# A nanobody against an autotransporter domain, change by change

The surface our binder covered was a stretch of β-strands and their adjoining loops, largely polar, with a phenylalanine and an arginine among its exposed side chains. It belonged to an autotransporter outer membrane beta-barrel domain-containing protein from Pasteurellaceae, and our sequence may be just one domain of it.

The target: MHAESGQLVLKQGSLTVANIILGEKSELMFASDYELNGKFTHQGKFTFAHHEPTPVFKNVTINEDYQGHNGTLHLSADFNGTTNPTDTLFIRGNATGKTRVAIHHIGADAENAVNGVKIIETNTSTDNAFV

The starting nanobody: QVQLQESGGGLVQAGGSLRLSCAASGRTSNIFNYGWYRQAPGKERELVATINTYGRPYYADSVRGRFTIARDNAKNTVYLQMNSLNPEDTAVYYCNALQRRRSTGEAERYWGQGTQVTVSS

Numbering runs sequentially along each chain, without an antibody scheme. However believable they look, the structures and binding effects here were all computed, and none was measured.

At the outset, the nanobody's CDR1 and CDR3 loops met target N59, F90 and R92, CDR2 lay against target E35, N37 and E64, and the framework reached target R92 and N123. Each mutant was made from the best design so far, the current lead, and compared with it.

## G35→Y

We began in CDR1, where G35 only grazed target R92, and the change was to tyrosine. This mutant scored far below the starting design. No reliable pose emerged, so we can only infer that a ring had no room where glycine had sat.

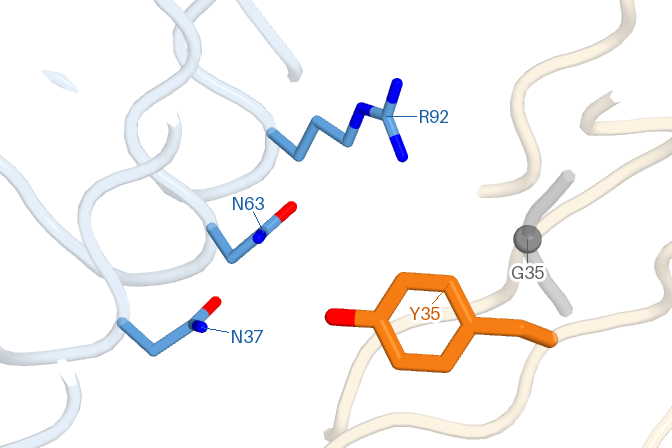
G35→Y beside target N37, N63 and R92, with the old residue in gray, the new side chain in orange and target residues in blue. Only one of the repeated predictions is pictured each time, with dashes for its possible hydrogen bonds; some don't hold up in repeat predictions, and the text doesn't count them.

## Y58→F and R100→I

Y58 in CDR2 rested on target N37, N63 and E64 and hydrogen-bonded to E64. R100 in CDR3 hydrogen-bonded to target N59, T88 and the T86 backbone. With phenylalanine and isoleucine in their places, predicted affinity fell sharply, and the binder's placement became uncertain. Both changes removed hydrogen-bonding groups, so either could have been responsible.

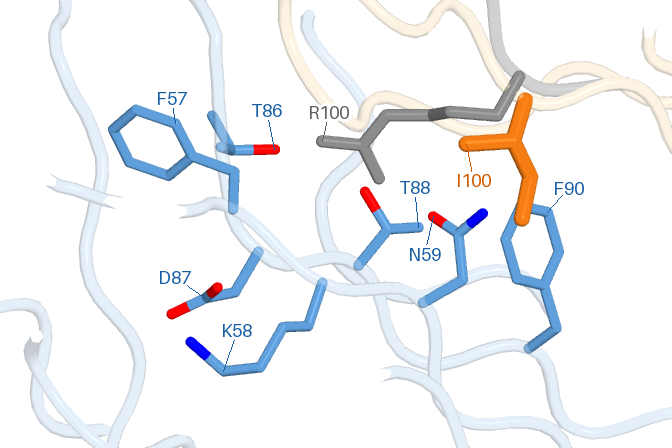
R100→I laid onto the earlier pose, near target N59, T86 and T88.

## G35→W and N96→Y

Here G35, at the edge of target R92, became tryptophan, while N96 in CDR3, hydrogen-bonded to that arginine, became tyrosine. The mutant badly underperformed in silico and gave no trustworthy pose. Crowding at position 35 would fit both rings tried there, though the second change may have contributed.

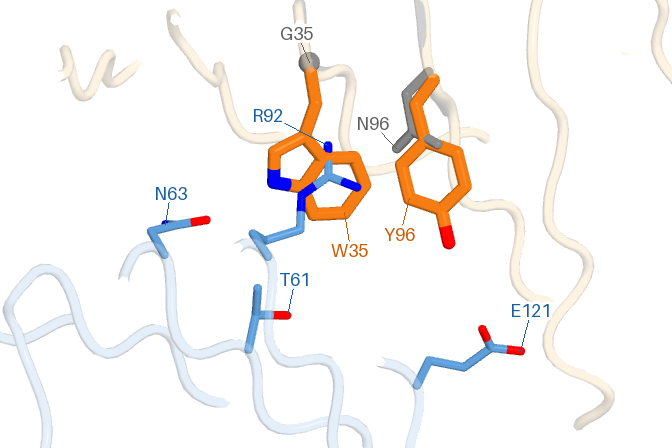
G35→W and N96→Y laid onto the earlier pose, with target T61, N63, R92 and E121.

## L98→V and R102→I

In CDR3, L98 lay against target F90 and R92, and R102 formed a salt bridge with target D33. Replacing them with valine and isoleucine was predicted to be very harmful. The complex could not be modelled with confidence. A shorter hydrophobic reach, the missing charge or both may have been the cause.

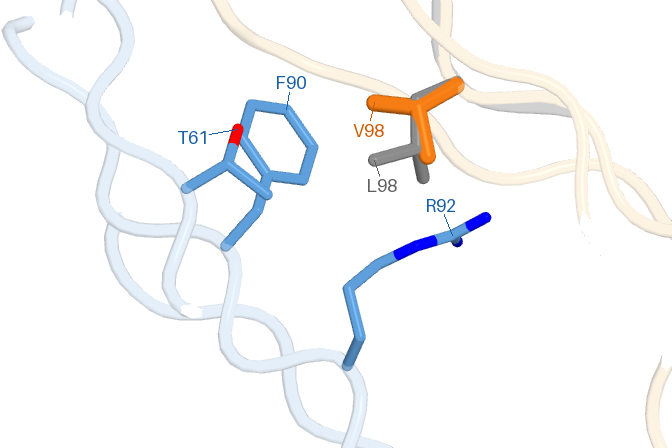
L98→V laid onto the earlier pose, with target T61, F90 and R92.

## F32→R and N33→A

Back in CDR1, F32 packed against target N59 and F90, and N33 hydrogen-bonded to target R92. With arginine and alanine there, the modelled interaction got much weaker, and the starting design remained the current lead. An aromatic surface and a polar partner had gone together, and there was no dependable pose to suggest which mattered more.

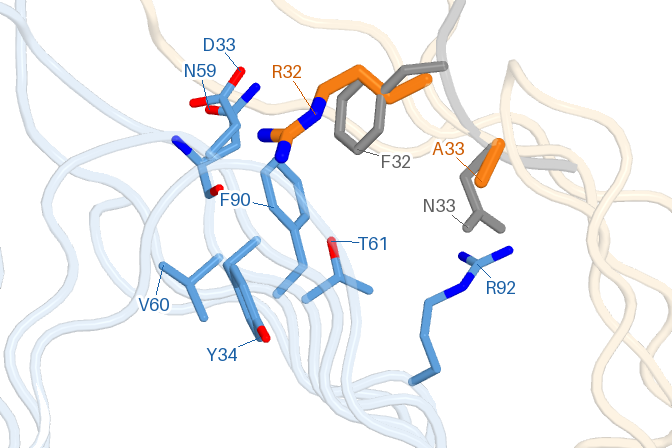
F32→R and N33→A laid onto the earlier pose, near target N59, F90 and R92.

## E106→R and R109→M

In CDR3, E106 brushed target T83, while R109 made a salt bridge with target E121 and a hydrogen bond to the target's T122 backbone. They became arginine and methionine. Predicted affinity rose, and this mutant became the current lead.

R106 now leaned on target N84 and hydrogen-bonded to its backbone, and M109 packed against target F90 and E121, although binder R100 stopped packing against target N59. The new loop contact, the extra cover for F90 or both apparently outweighed a lost salt bridge.

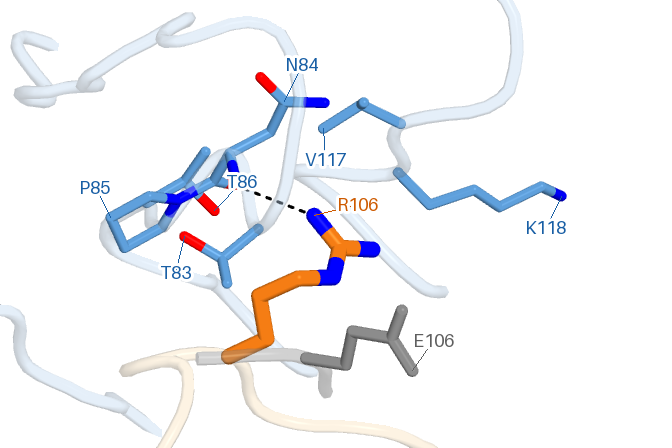
E106→R with target T83, N84, P85 and V117.

## R56→N

R56 in CDR2, hydrogen-bonded to target S14, was changed to asparagine. This was predicted to be harmless but brought no gain, so it was not kept. N56 made no lasting target contact, which suggests that the hydrogen bond had been worth little.

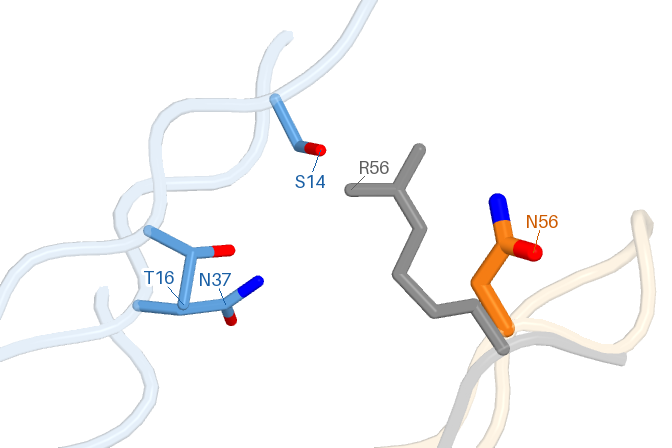
R56→N with target S14, T16 and N37.

## N96→Y

Next, binder N96, hydrogen-bonded to target R92, became tyrosine on its own. The mutant scored below the current lead. Y96 both hydrogen-bonded to R92 and packed against it, but binder F32 and M109 lost their packing with target F90, as did binder A107 with target T88. The ring probably found room at its neighbours' expense.

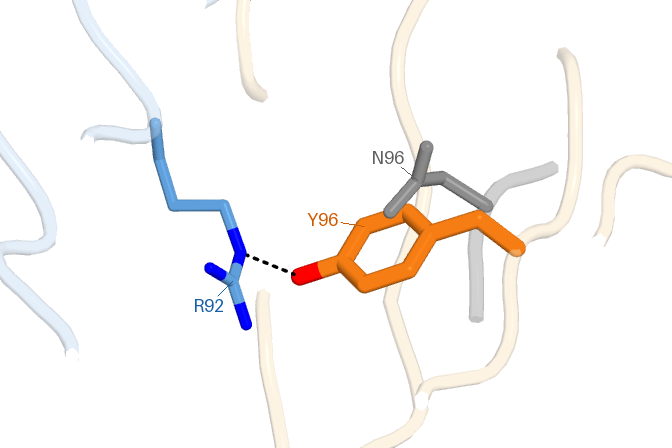
N96→Y with target R92.

## L98→I and G105→L

Binder L98, resting on target F90 and R92, became isoleucine. G105 in CDR3, which skimmed target F57, P85 and T86, became leucine. The modelled interaction got weaker.

I98 kept both partners, and L105 settled against target P85. Elsewhere, binder F32 came off target F90, and binder A107 traded target T88 for N59. Either the branching of isoleucine or the loss of a flexible glycine may have shifted the loops.

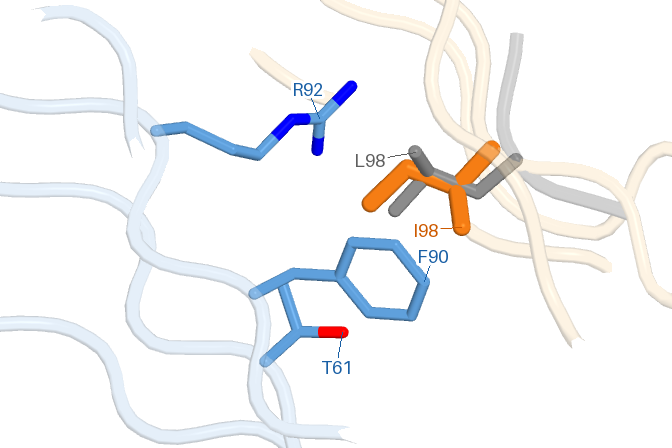
L98→I with target T61, F90 and R92.

## L98→E

What about glutamate in place of that same leucine, against target F90 and R92? Predicted affinity fell steeply. E98 did form a salt bridge with R92 and still touched F90. But although binder T50 gained packing with R92, framework L47 lost it, and framework Y37 lost its hydrogen bond to the R92 backbone. Burying a charge in a hydrophobic spot probably cost more than the bridge repaid.

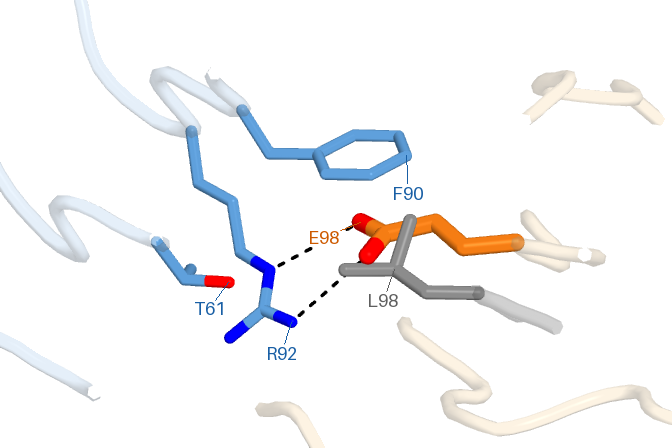
L98→E with target T61, F90 and R92.

## N33→D

In the current lead, N33 of CDR1 hydrogen-bonded to target E35 and R92. The mutant with aspartate there outperformed that design in silico and replaced it.

Binder D33 formed a salt bridge with R92, which also gained a hydrogen bond from binder Y37 and packing from binder T50. Adding charge with almost no change of shape seemingly made up for the like charge of nearby target E35, and for binder R106 losing its hydrogen bond to target N84.

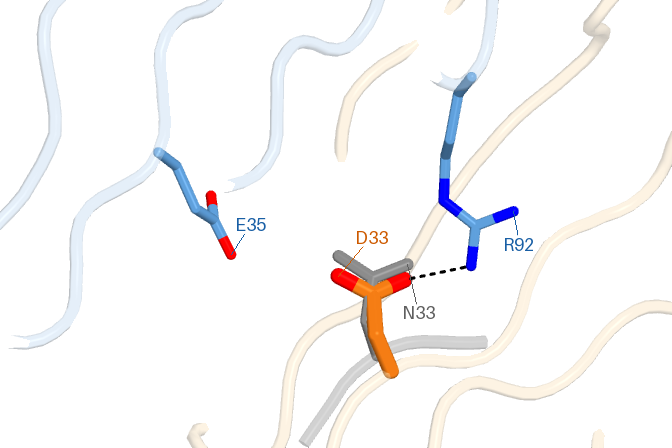
N33→D with target E35 and R92.

## R100→Y

By now, binder R100 lay against target F57 and hydrogen-bonded to target N59 and the backbones of K58 and T86. Changing it to tyrosine was predicted to be harmful. Y100 scarcely reached N59. Binder R106 regained its bond to target N84, but binder F32 left target F90, and binder A107 moved from target T88 to N59. A rigid ring presumably could not replace arginine's long reach and spread of hydrogen-bond donors.

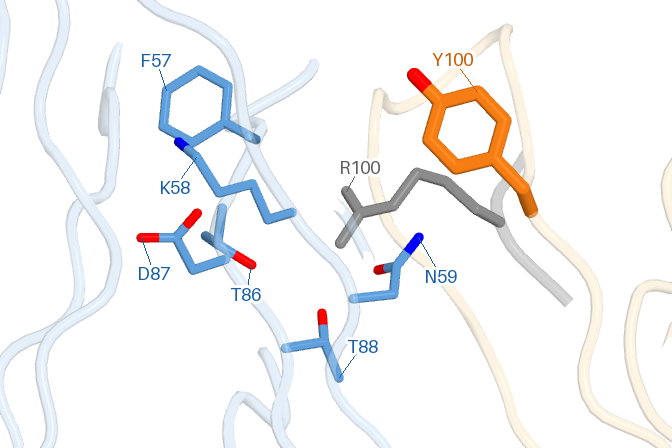
R100→Y with target F57, K58, N59 and T86.

## R100→T

The same arginine, spanning target F57, K58, N59 and T86, was then changed to threonine. This mutant scored far below the current lead. T100 kept only the hydrogen bond to N59, and was probably too short to reach the target's backbone.

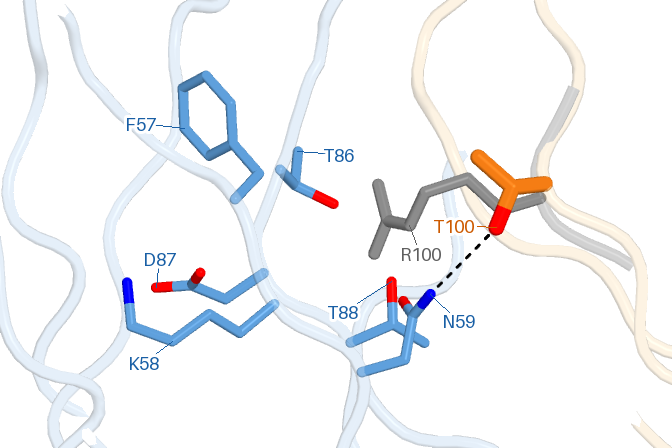
R100→T with target F57, K58, N59 and T86.

## N96→E and E108→F

Binder N96, hydrogen-bonded to target R92, became glutamate, and E108 in CDR3, in faint contact with target F90 and E121, became phenylalanine. The modelled interaction got stronger, and both changes were carried forward.

E96 made a salt bridge with R92, whereas F108 merely grazed F90. Binder D33 gained packing with R92, binder Y54 gained a hydrogen bond to target Q12, and binder Y37 lost its recently added bond to R92. The salt bridge is a tempting explanation, but removing a negative charge near target E121 may also have helped, and neither change was tested alone.

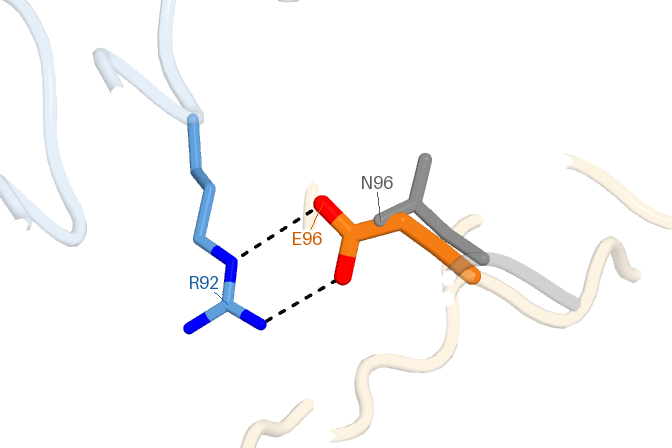
N96→E with target R92.

## Y34→W

Y34 in CDR1, which hardly touched target R92, became tryptophan. The mutant scored about level with the current lead and was not adopted. W34 stayed just as marginal, so this side chain probably contributed little to the interface.

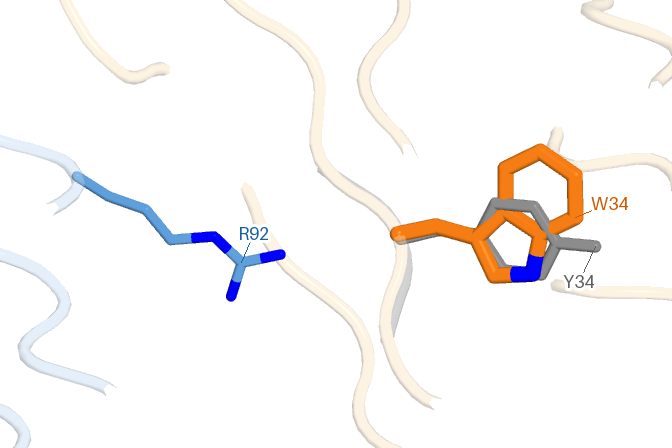
Y34→W with target R92.

## R56→D and L98→Q

Binder R56, hydrogen-bonded to target S14, became aspartate, and binder L98, against target F90 and R92, became glutamine. The mutant underperformed in silico by a wide margin.

D56 found no stable partner, and Q98 kept F90 but exchanged R92 for a hydrogen bond to target T61. The whole pose shifted, and binder D33 lost its packing with R92, as Y54 lost its bond to target Q12. Earlier mutants point to the missing leucine, though aspartate at 56 was never tested alone.

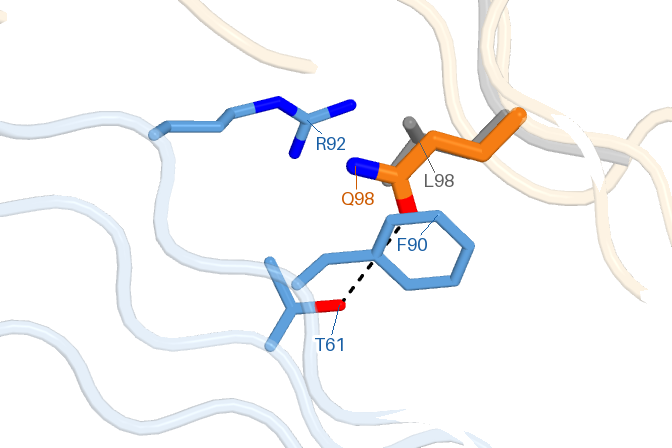
L98→Q with target T61, F90 and R92.

## What this target wants from a binder

The best design overall carried N33→D, N96→E, E106→R, E108→F and R109→M. It scored far above the start, and its interface was predicted with confidence.

Its sequence: QVQLQESGGGLVQAGGSLRLSCAASGRTSNIFDYGWYRQAPGKERELVATINTYGRPYYADSVRGRFTIARDNAKNTVYLQMNSLNPEDTAVYYCEALQRRRSTGRAFMYWGQGTQVTVSS

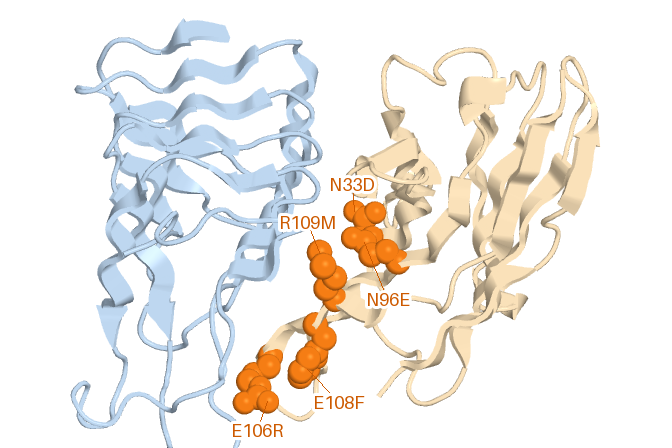
The final complex, with the target in pale blue, the binder in pale orange and side chains that differ from the start as orange spheres.

So what should we take away? The predictions favored building around target R92 and F90. Around R92, they favored acidic side chains at binder positions 33 and 96, with Y37, L47 and T50 packed alongside, although only the gain at 33 was isolated. Over F90, they favored the hydrophobic cover of binder F32, L98, A107 and M109. Placement mattered as much as charge: glutamate at 98 also reached R92, yet every mutant that gave up that leucine scored lower.

Beside this centre, the predictions favored a long hydrogen-bond donor, arginine, at binder position 100. Arginine at 106, reaching the target's N84 loop, was favored jointly with methionine at 109. There was some freedom at positions 34 and 56, which tolerated tryptophan and asparagine respectively.

They argued against large rings at binder positions 35 and 96, polar or charged side chains at 98, and replacing the arginine at 100. They also favored judging a change by the whole interface, since several mutants gained a contact of their own, disturbed their neighbours and scored lower.